Interviewer: How does the starting nanobody sit on its target, a Panacea domain-containing protein from Pseudomonadota?

Target: MTPLKLQKMVFYADAWYMALNGDRELIPDQFEAWVHGPVVRELYNRFSDYKWRAIDEEIRCPELPGEVKKHLDEIYQVFGGYSAWELEQMTHQEKPWLMAREGVPDGATCQNVIDKKVTAAFYRAMAS

Nanobody: EVQLVESGGGLVQAGGSLRLSCVASGIDISITALAWYRQPPGNERDWVATIYGRLLLYADSVKGRFTVSRDNAKNTLYLQMNSLEPEDTATYYCWDHFRDIWGQGTLVTVSS

The two are predicted to dock like this:
Amino acid sequence: MTPLKLQKMVFYADAWYMALNGDRELIPDQFEAWVHGPVVRELYNRFSDYKWRAIDEEIRCPELPGEVKKHLDEIYQVFGGYSAWELEQMTHQEKPWLMAREGVPDGATCQNVIDKKVTAAFYRAMAS
Amino acid sequence: EVQLVESGGGLVQAGGSLRLSCVASGIDISITALAWYRQPPGNERDWVATIYGRLLLYADSVKGRFTVSRDNAKNTLYLQMNSLEPEDTATYYCWDHFRDIWGQGTLVTVSS
Repeated sequence: MTPLKLQKMVFYADAWYMALNGDRELIPDQFEAWVHGPVVRELYNRFSDYKWRAIDEEIRCPELPGEVKKHLDEIYQVFGGYSAWELEQMTHQEKPWLMAREGVPDGATCQNVIDKKVTAAFYRAMAS
Repeated sequence: EVQLVESGGGLVQAGGSLRLSCVASGIDISITALAWYRQPPGNERDWVATIYGRLLLYADSVKGRFTVSRDNAKNTLYLQMNSLEPEDTATYYCWDHFRDIWGQGTLVTVSS
């Protein structure tokens, strides 16, 4: 999994968790509306040396509550088969990223924070 | 620019089957969220099913009887409806969640 794909997977994991669990965040980190989609800055800094390459370092899997593990498995089943580019295109058409980029020229860098309330409501509306 | 056009509605007997189509233009359905809604006579629109990537979501009332799918080459969303009941009588609409755009609807009447 490349760093870019990891960022998108983390975004969707948090987004759908909030949508399905009464706005409760899966992670406390904020997402910024970067050119290539939502990014957690701390996660970017950790894996930036991989650039375009797959992350190949060994990472220990923590013990997770069963409902969280089930959620992450479902997110992987839904989104894990997409390329990083496909996931980027998906986020670029969705209100959370678009709203945070409002007024920012195409291709310009920005660090605008994506509103998690907007995110939760957007994905929750897909099943109501 | 974006248009959704439903078709395939009609009169069918209870227990029968019907397949609805929603042809999209001006969008790429493979990377958007599309849904089926229905409006029974004299009632409000009710959510039926959503397809978003590989995510398939169904209202409890249609689970096991209805199947949503898409054909990306034809830019077309489908709703396969099996084991139809009179309570399924409604105008069926497709909806683009991202753009808040509705089709004009197709009427399904299920006779007893």

Designer: All structures and binding effects here are computed, not measured. With each chain numbered sequentially, the binder's Ala33 (CDR1), Thr50 and Tyr52 (CDR2), and His97 and Phe98 (CDR3) surround target Met126. Framework Tyr37 and Trp47 meet the target's C-terminal end.

Interviewer: In CDR2, Leu55 touches target Trp16 and Val78, and Leu57 target Ala127. What does p.Leu55Ala + p.Leu57Arg do?

Designer: It is predicted to destabilize the complex greatly, leaving no reliable placement. Trimming one leucine and charging the other may spoil nonpolar packing.

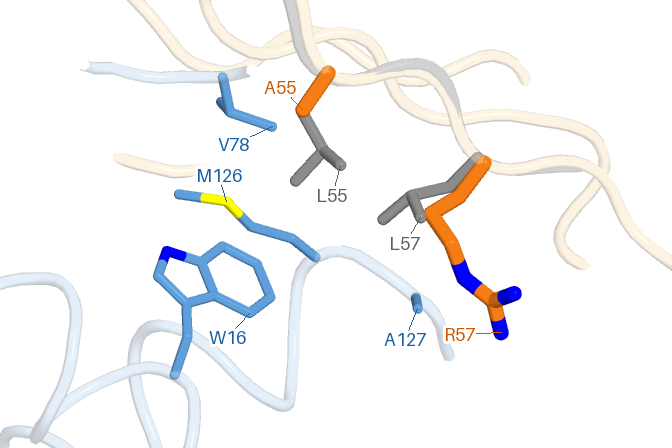
Mutations p.Leu55Ala + p.Leu57Arg overlaid on the starting pose near target Trp16, Val78 and Ala127, with old side chains gray, new ones orange and target residues blue. In every panel, a dashed line is a polar contact in that particular model; some don't hold up in repeat predictions, and the text doesn't count them.

Interviewer: Binder Tyr52 hydrogen-bonds to target Tyr12 and Glu94 amid aromatics and methionines. What about p.Tyr52Pro + p.Leu57Met?

Designer: That is a far poorer predicted binder. Its pose is uncertain, but proline probably cannot replace the aromatic ring and hydroxyl.

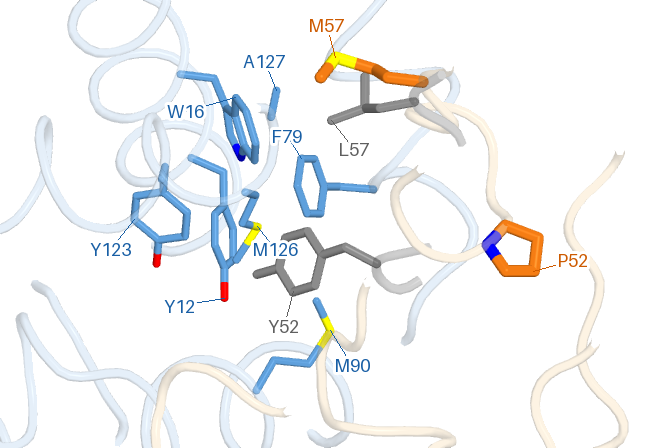
Mutations p.Tyr52Pro + p.Leu57Met overlaid on the starting pose near target Tyr12, Trp16 and Ala127.

Interviewer: Binder Ala33 touches target Met126, while CDR2's Arg54 meets target Gly81 and Tyr82. And p.Ala33Phe + p.Arg54Leu?

Designer: It is far inferior by the score, with no dependable pose. Phenylalanine may crowd the methionine.

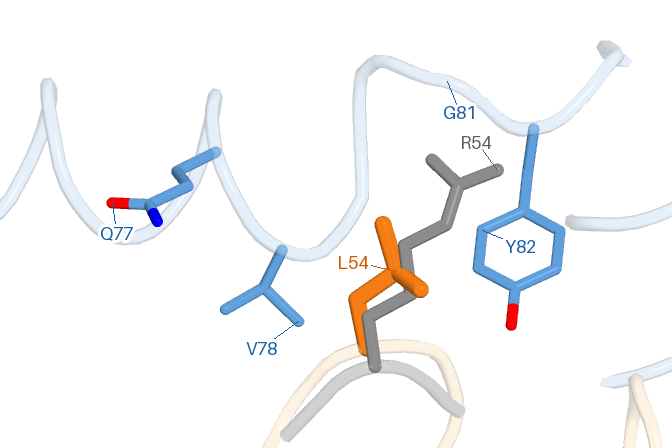
Mutation p.Arg54Leu beside target Gly81 and Tyr82.

Interviewer: CDR1's Ile31 touches target Met90 and Gln93, and CDR3's Arg99 hydrogen-bonds to that glutamine. How does p.Ile31Val + p.Arg99Lys fare?

Designer: Predicted binding is essentially unchanged, so the starting design stays. Valine keeps only the glutamine contact and lysine has no steady partner, suggesting the lost interactions are minor or offset by new CDR2 packing.

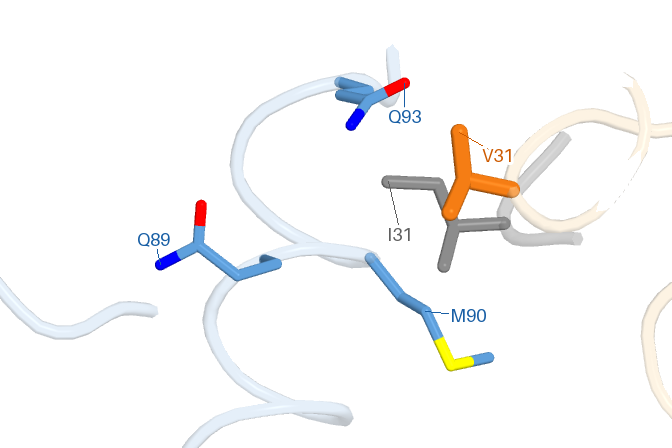
Mutation p.Ile31Val beside target Met90 and Gln93.

Interviewer: Binder Phe98, like Tyr52, contacts target Glu94 and Met126. What follows from p.Tyr52Arg + p.Phe98Leu?

Designer: A poorer predicted binder, without a clear placement. Removing both rings may leave the methionine poorly covered.

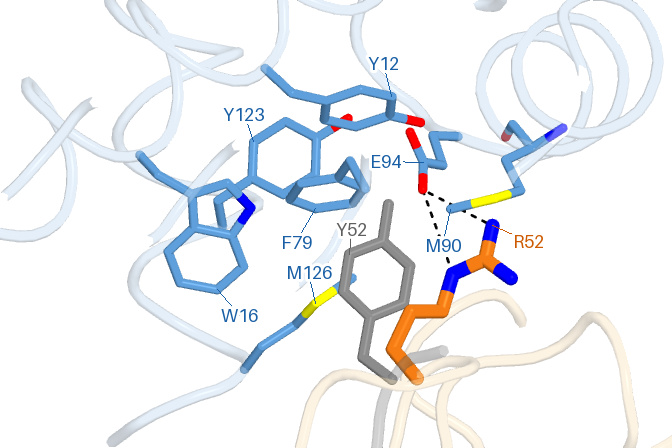
Mutation p.Tyr52Arg among target Trp16, Glu94 and Met126.

Interviewer: And p.Ile31Leu + p.Leu57His, at the contacts with target Met90, Gln93 and Ala127?

Designer: By the score, it is far inferior. No trustworthy contacts emerge to show whether altered branching or added polarity is responsible.

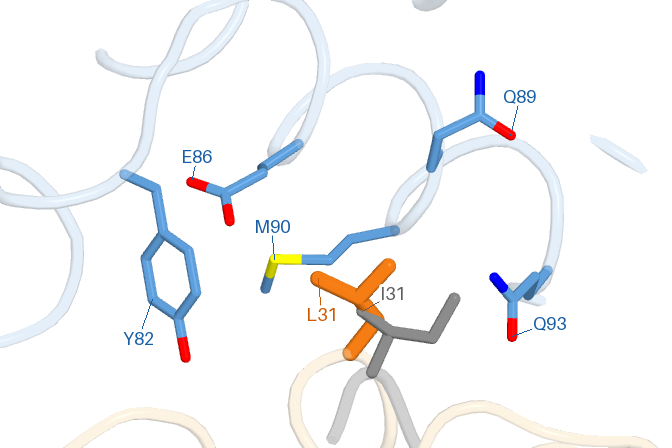
Mutation p.Ile31Leu near target Met90 and Gln93.

Interviewer: Binder His97 lies against target Phe122, Ala125 and Met126, hydrogen-bonding to the phenylalanine's backbone. What about p.Arg54Leu + p.His97Tyr?

Designer: It is about level by the score and is not kept. Tyrosine preserves histidine's contacts, while leucine only grazes target Gln77 and Val78. Position 97 apparently accepts a larger ring.

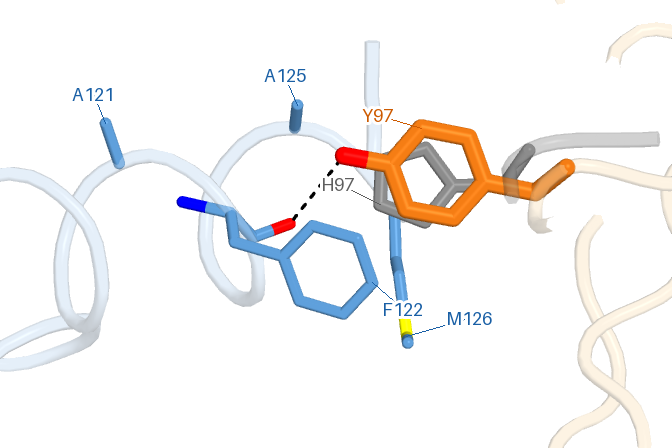
Mutation p.His97Tyr beside target Phe122, Ala125 and Met126.

Interviewer: And p.Ile31Tyr + p.His97Phe, changing the residues against target Met90 and Phe122 respectively?

Designer: This variant is a better predicted binder and becomes the best design so far. Binder Tyr31 contacts target Tyr82, Glu86 and Met90, hydrogen-bonding to the glutamate. Binder Phe97 loses the backbone bond but keeps the packing, plausibly suiting that nonpolar helix face. Either mutation could supply the gain.

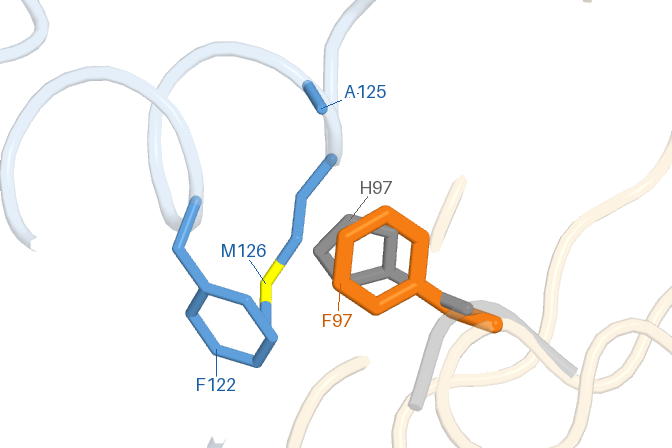
Mutation p.His97Phe beside target Phe122, Ala125 and Met126.

Interviewer: On that new design, binder Tyr52 and Arg54 also lean on target Glu94 and Tyr82 respectively. What does p.Tyr52Met + p.Arg54Met do?

Designer: It is predicted to destabilize the complex severely. The pose is unresolved; flexible methionine may be a poor substitute for tyrosine's ring and hydroxyl.

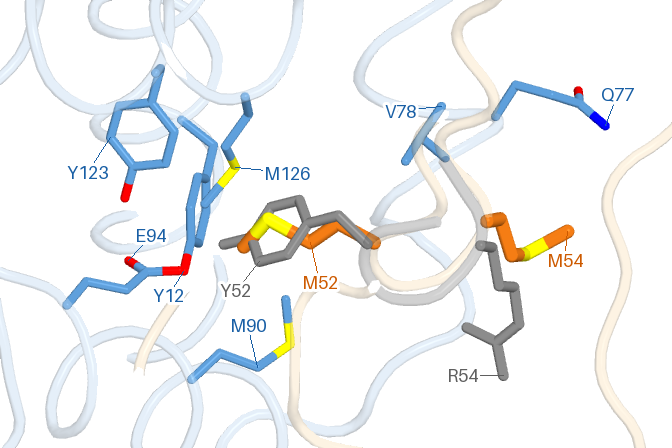
Mutations p.Tyr52Met + p.Arg54Met near target Val78, Glu94 and Met126.

Interviewer: Binder Ala33 touches target Met126, whereas CDR2's Leu56 has no regular partner. And p.Ala33Met + p.Leu56Thr?

Designer: Far inferior by the score, with no convincing placement. Space at position 33 may be tight, though threonine could also disturb the loop.

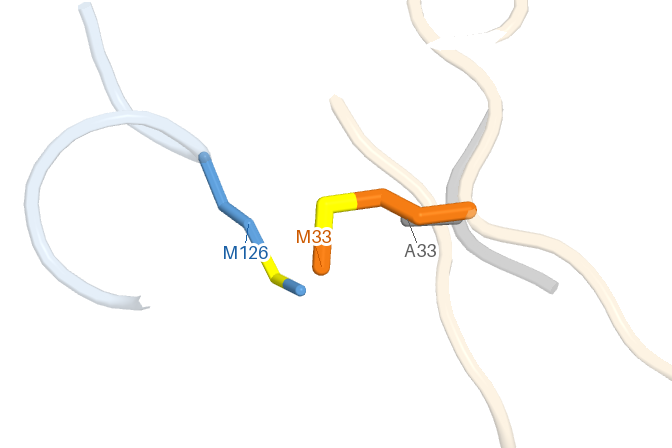
Mutation p.Ala33Met overlaid on the earlier pose beside target Met126.

Interviewer: Binder Tyr31 reaches target Tyr82 and Glu86, and Leu55 target Trp16 and Val78. What about p.Tyr31Thr + p.Leu55Thr?

Designer: It is a much poorer predicted binder, of uncertain orientation. Short, polar threonines probably cover less hydrophobic surface.

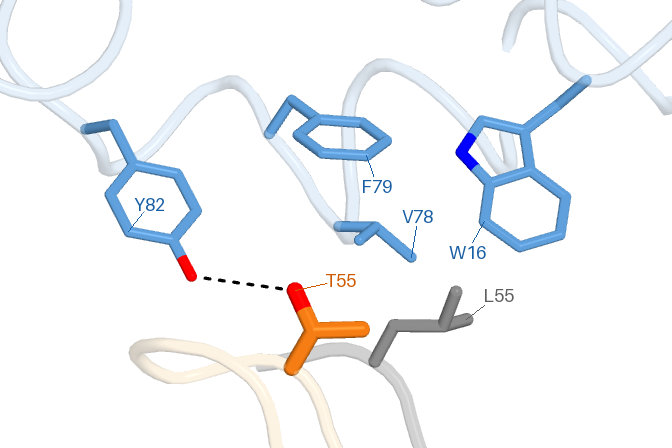
Mutation p.Leu55Thr near target Trp16 and Val78.

Interviewer: Binder Tyr52 and Leu57 now both touch target Trp16 and Met126. How does p.Tyr52Leu + p.Leu57Ile compare?

Designer: The pair is predicted to destabilize the complex sharply. No firm pose emerges, but hydrophobicity without the same shape or hydroxyl seems insufficient.

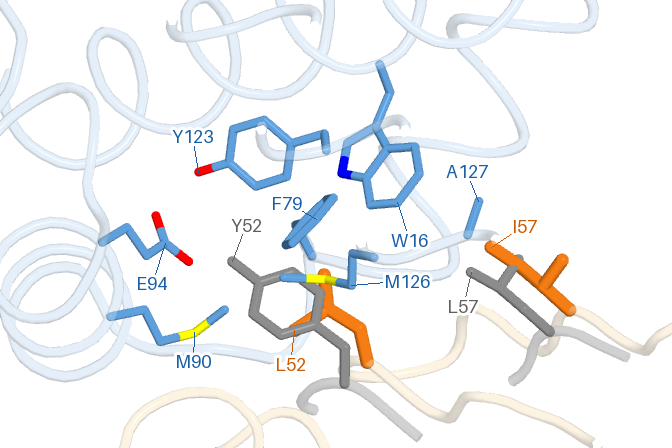
Mutations p.Tyr52Leu + p.Leu57Ile near target Trp16 and Met126.

Interviewer: And p.Ala33Leu + p.Leu55Trp, at the contacts with target Met126, Trp16 and Val78?

Designer: That variant is far inferior by the score and cannot be placed reliably. Both side chains grow, so crowding is plausible.

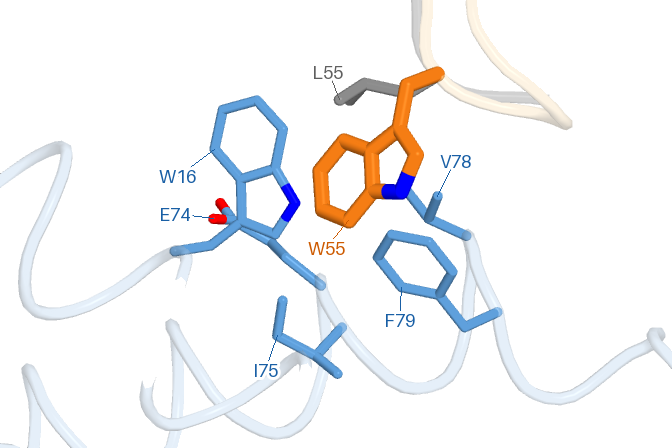
Mutation p.Leu55Trp overlaid on the earlier pose near target Trp16 and Val78.

Interviewer: Binder Tyr31 and Arg54 both rest against target Tyr82. What comes of p.Tyr31Lys + p.Arg54Ser?

Designer: A far poorer predicted binder, with no settled arrangement. Any attraction between lysine and target Glu86 apparently fails to offset lost packing.

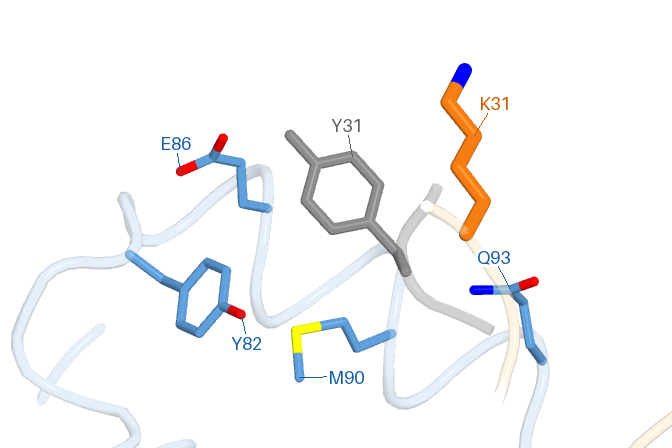
Mutation p.Tyr31Lys near target Tyr82 and Glu86.

Interviewer: Binder Tyr52 hydrogen-bonds to target Tyr12 and Glu94, and Phe97 covers target Phe122. What about p.Tyr52Phe + p.Phe97Leu?

Designer: It is predicted to destabilize the complex greatly. Without a credible pose, the missing hydroxyl and the missing ring both remain suspects.

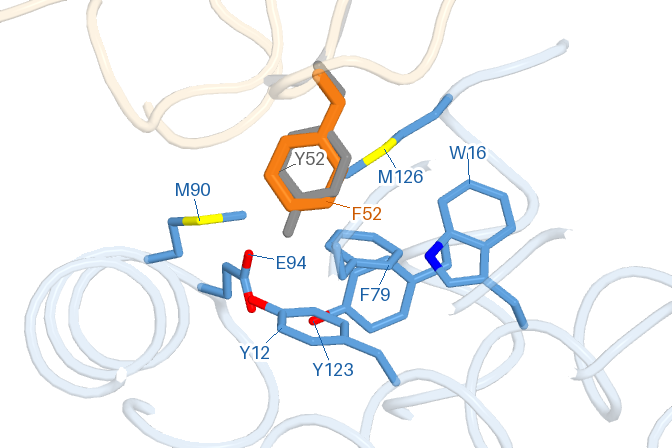
Mutation p.Tyr52Phe near target Tyr12 and Glu94.

Interviewer: Binder Thr50 hydrogen-bonds to the backbone of target Met126, a residue Leu57 also touches. And p.Thr50Ser + p.Leu57Tyr?

Designer: By the score, it is greatly inferior, and its placement is doubtful. Serine retains a hydroxyl, so the lost methyl or tyrosine's bulk may matter.

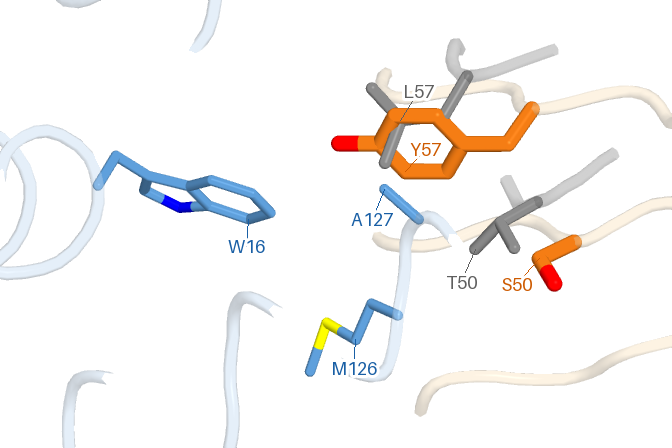
Mutations p.Thr50Ser + p.Leu57Tyr near target Trp16, Met126 and Ala127.

Interviewer: CDR2's Gly53 only brushes target Tyr82, with which binder Arg54 shares a backbone hydrogen bond. What does p.Gly53Tyr + p.Arg54Leu do?

Designer: It is predicted to stabilize the complex greatly and becomes the best design so far. Binder Tyr53 lies against target Tyr82 and Met90 and hydrogen-bonds to Gln93, while binder Leu54 meets target Val78 and Tyr82. Meanwhile binder Tyr31 loses its packing against target Glu86 and Met90, and Tyr52 its bond to target Tyr12. The new ring probably fills space glycine leaves empty, though its contribution is not isolated from leucine's.

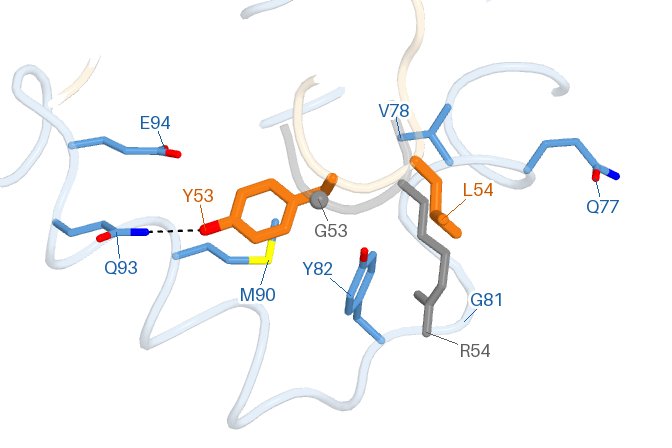
Mutations p.Gly53Tyr + p.Arg54Leu near target Val78, Tyr82, Met90 and Gln93.

Interviewer: From there, what about p.Thr50Lys + p.Tyr52Arg, replacing the hydrogen-bond partners of target Met126 and Glu94?

Designer: It is a much poorer predicted binder, lacking a clear pose. Two long, positive side chains probably suit the methionine's nonpolar surroundings badly.

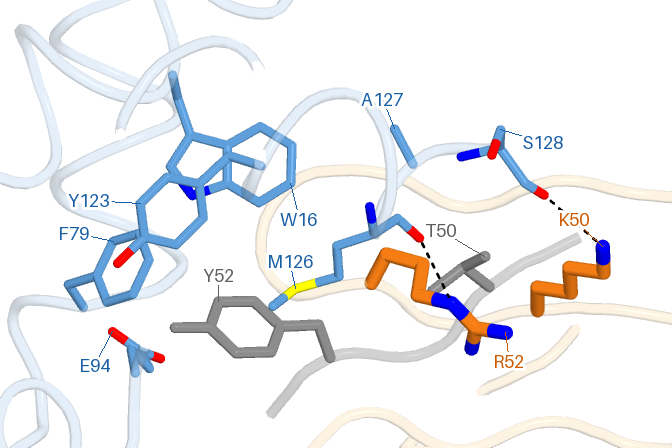
Mutations p.Thr50Lys + p.Tyr52Arg near target Glu94 and Met126.

Interviewer: Binder Tyr52 and Leu55 share target Trp16. How does p.Tyr52Ser + p.Leu55Pro fare?

Designer: Far inferior by the score, with no reliable placement. Serine may leave a cavity, and proline may distort CDR2.

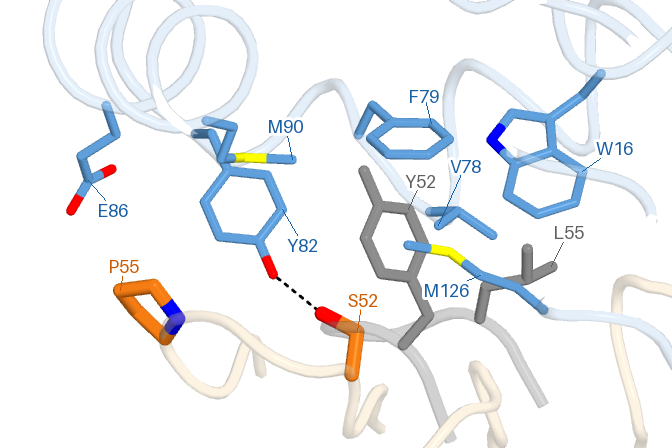
Mutations p.Tyr52Ser + p.Leu55Pro near target Trp16, Val78 and Phe79.

Interviewer: Which design is best overall?

Designer: The one carrying p.Ile31Tyr + p.Gly53Tyr + p.Arg54Leu + p.His97Phe, a far better predicted binder than the start, with a confidently modelled interface.

Its sequence: EVQLVESGGGLVQAGGSLRLSCVASGIDISYTALAWYRQPPGNERDWVATIYYLLLLYADSVKGRFTVSRDNAKNTLYLQMNSLEPEDTATYYCWDFFRDIWGQGTLVTVSS

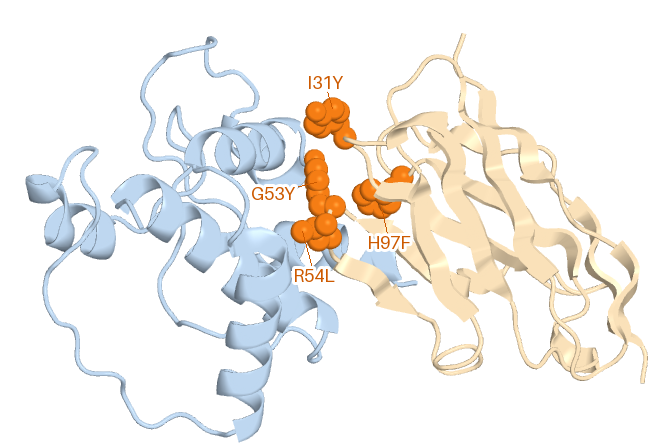
The final complex, with the target pale blue, the binder pale orange and side chains differing from the start as orange spheres.

Interviewer: What does this target want from a binder?

Designer: The predictions favor a snug enclosure of target Met126: a small Ala33, Thr50 bonding to its backbone, and aromatic rings at binder positions 52, 97 and 98, with Tyr52 also bonding to target Glu94. They favor binder Tyr53 against target Tyr82, Met90 and Gln93, and binder leucines at 54, 55 and 57 across the patch containing target Trp16 and Val78. Binder Tyr31 is retained but ends without a steady contact.

They argue against replacing binder Tyr52, enlarging Ala33, or altering Thr50, Leu55 or Leu57. Every such variant is a poorer predicted binder, although the mutations come in pairs, so each single-position lesson remains an inference.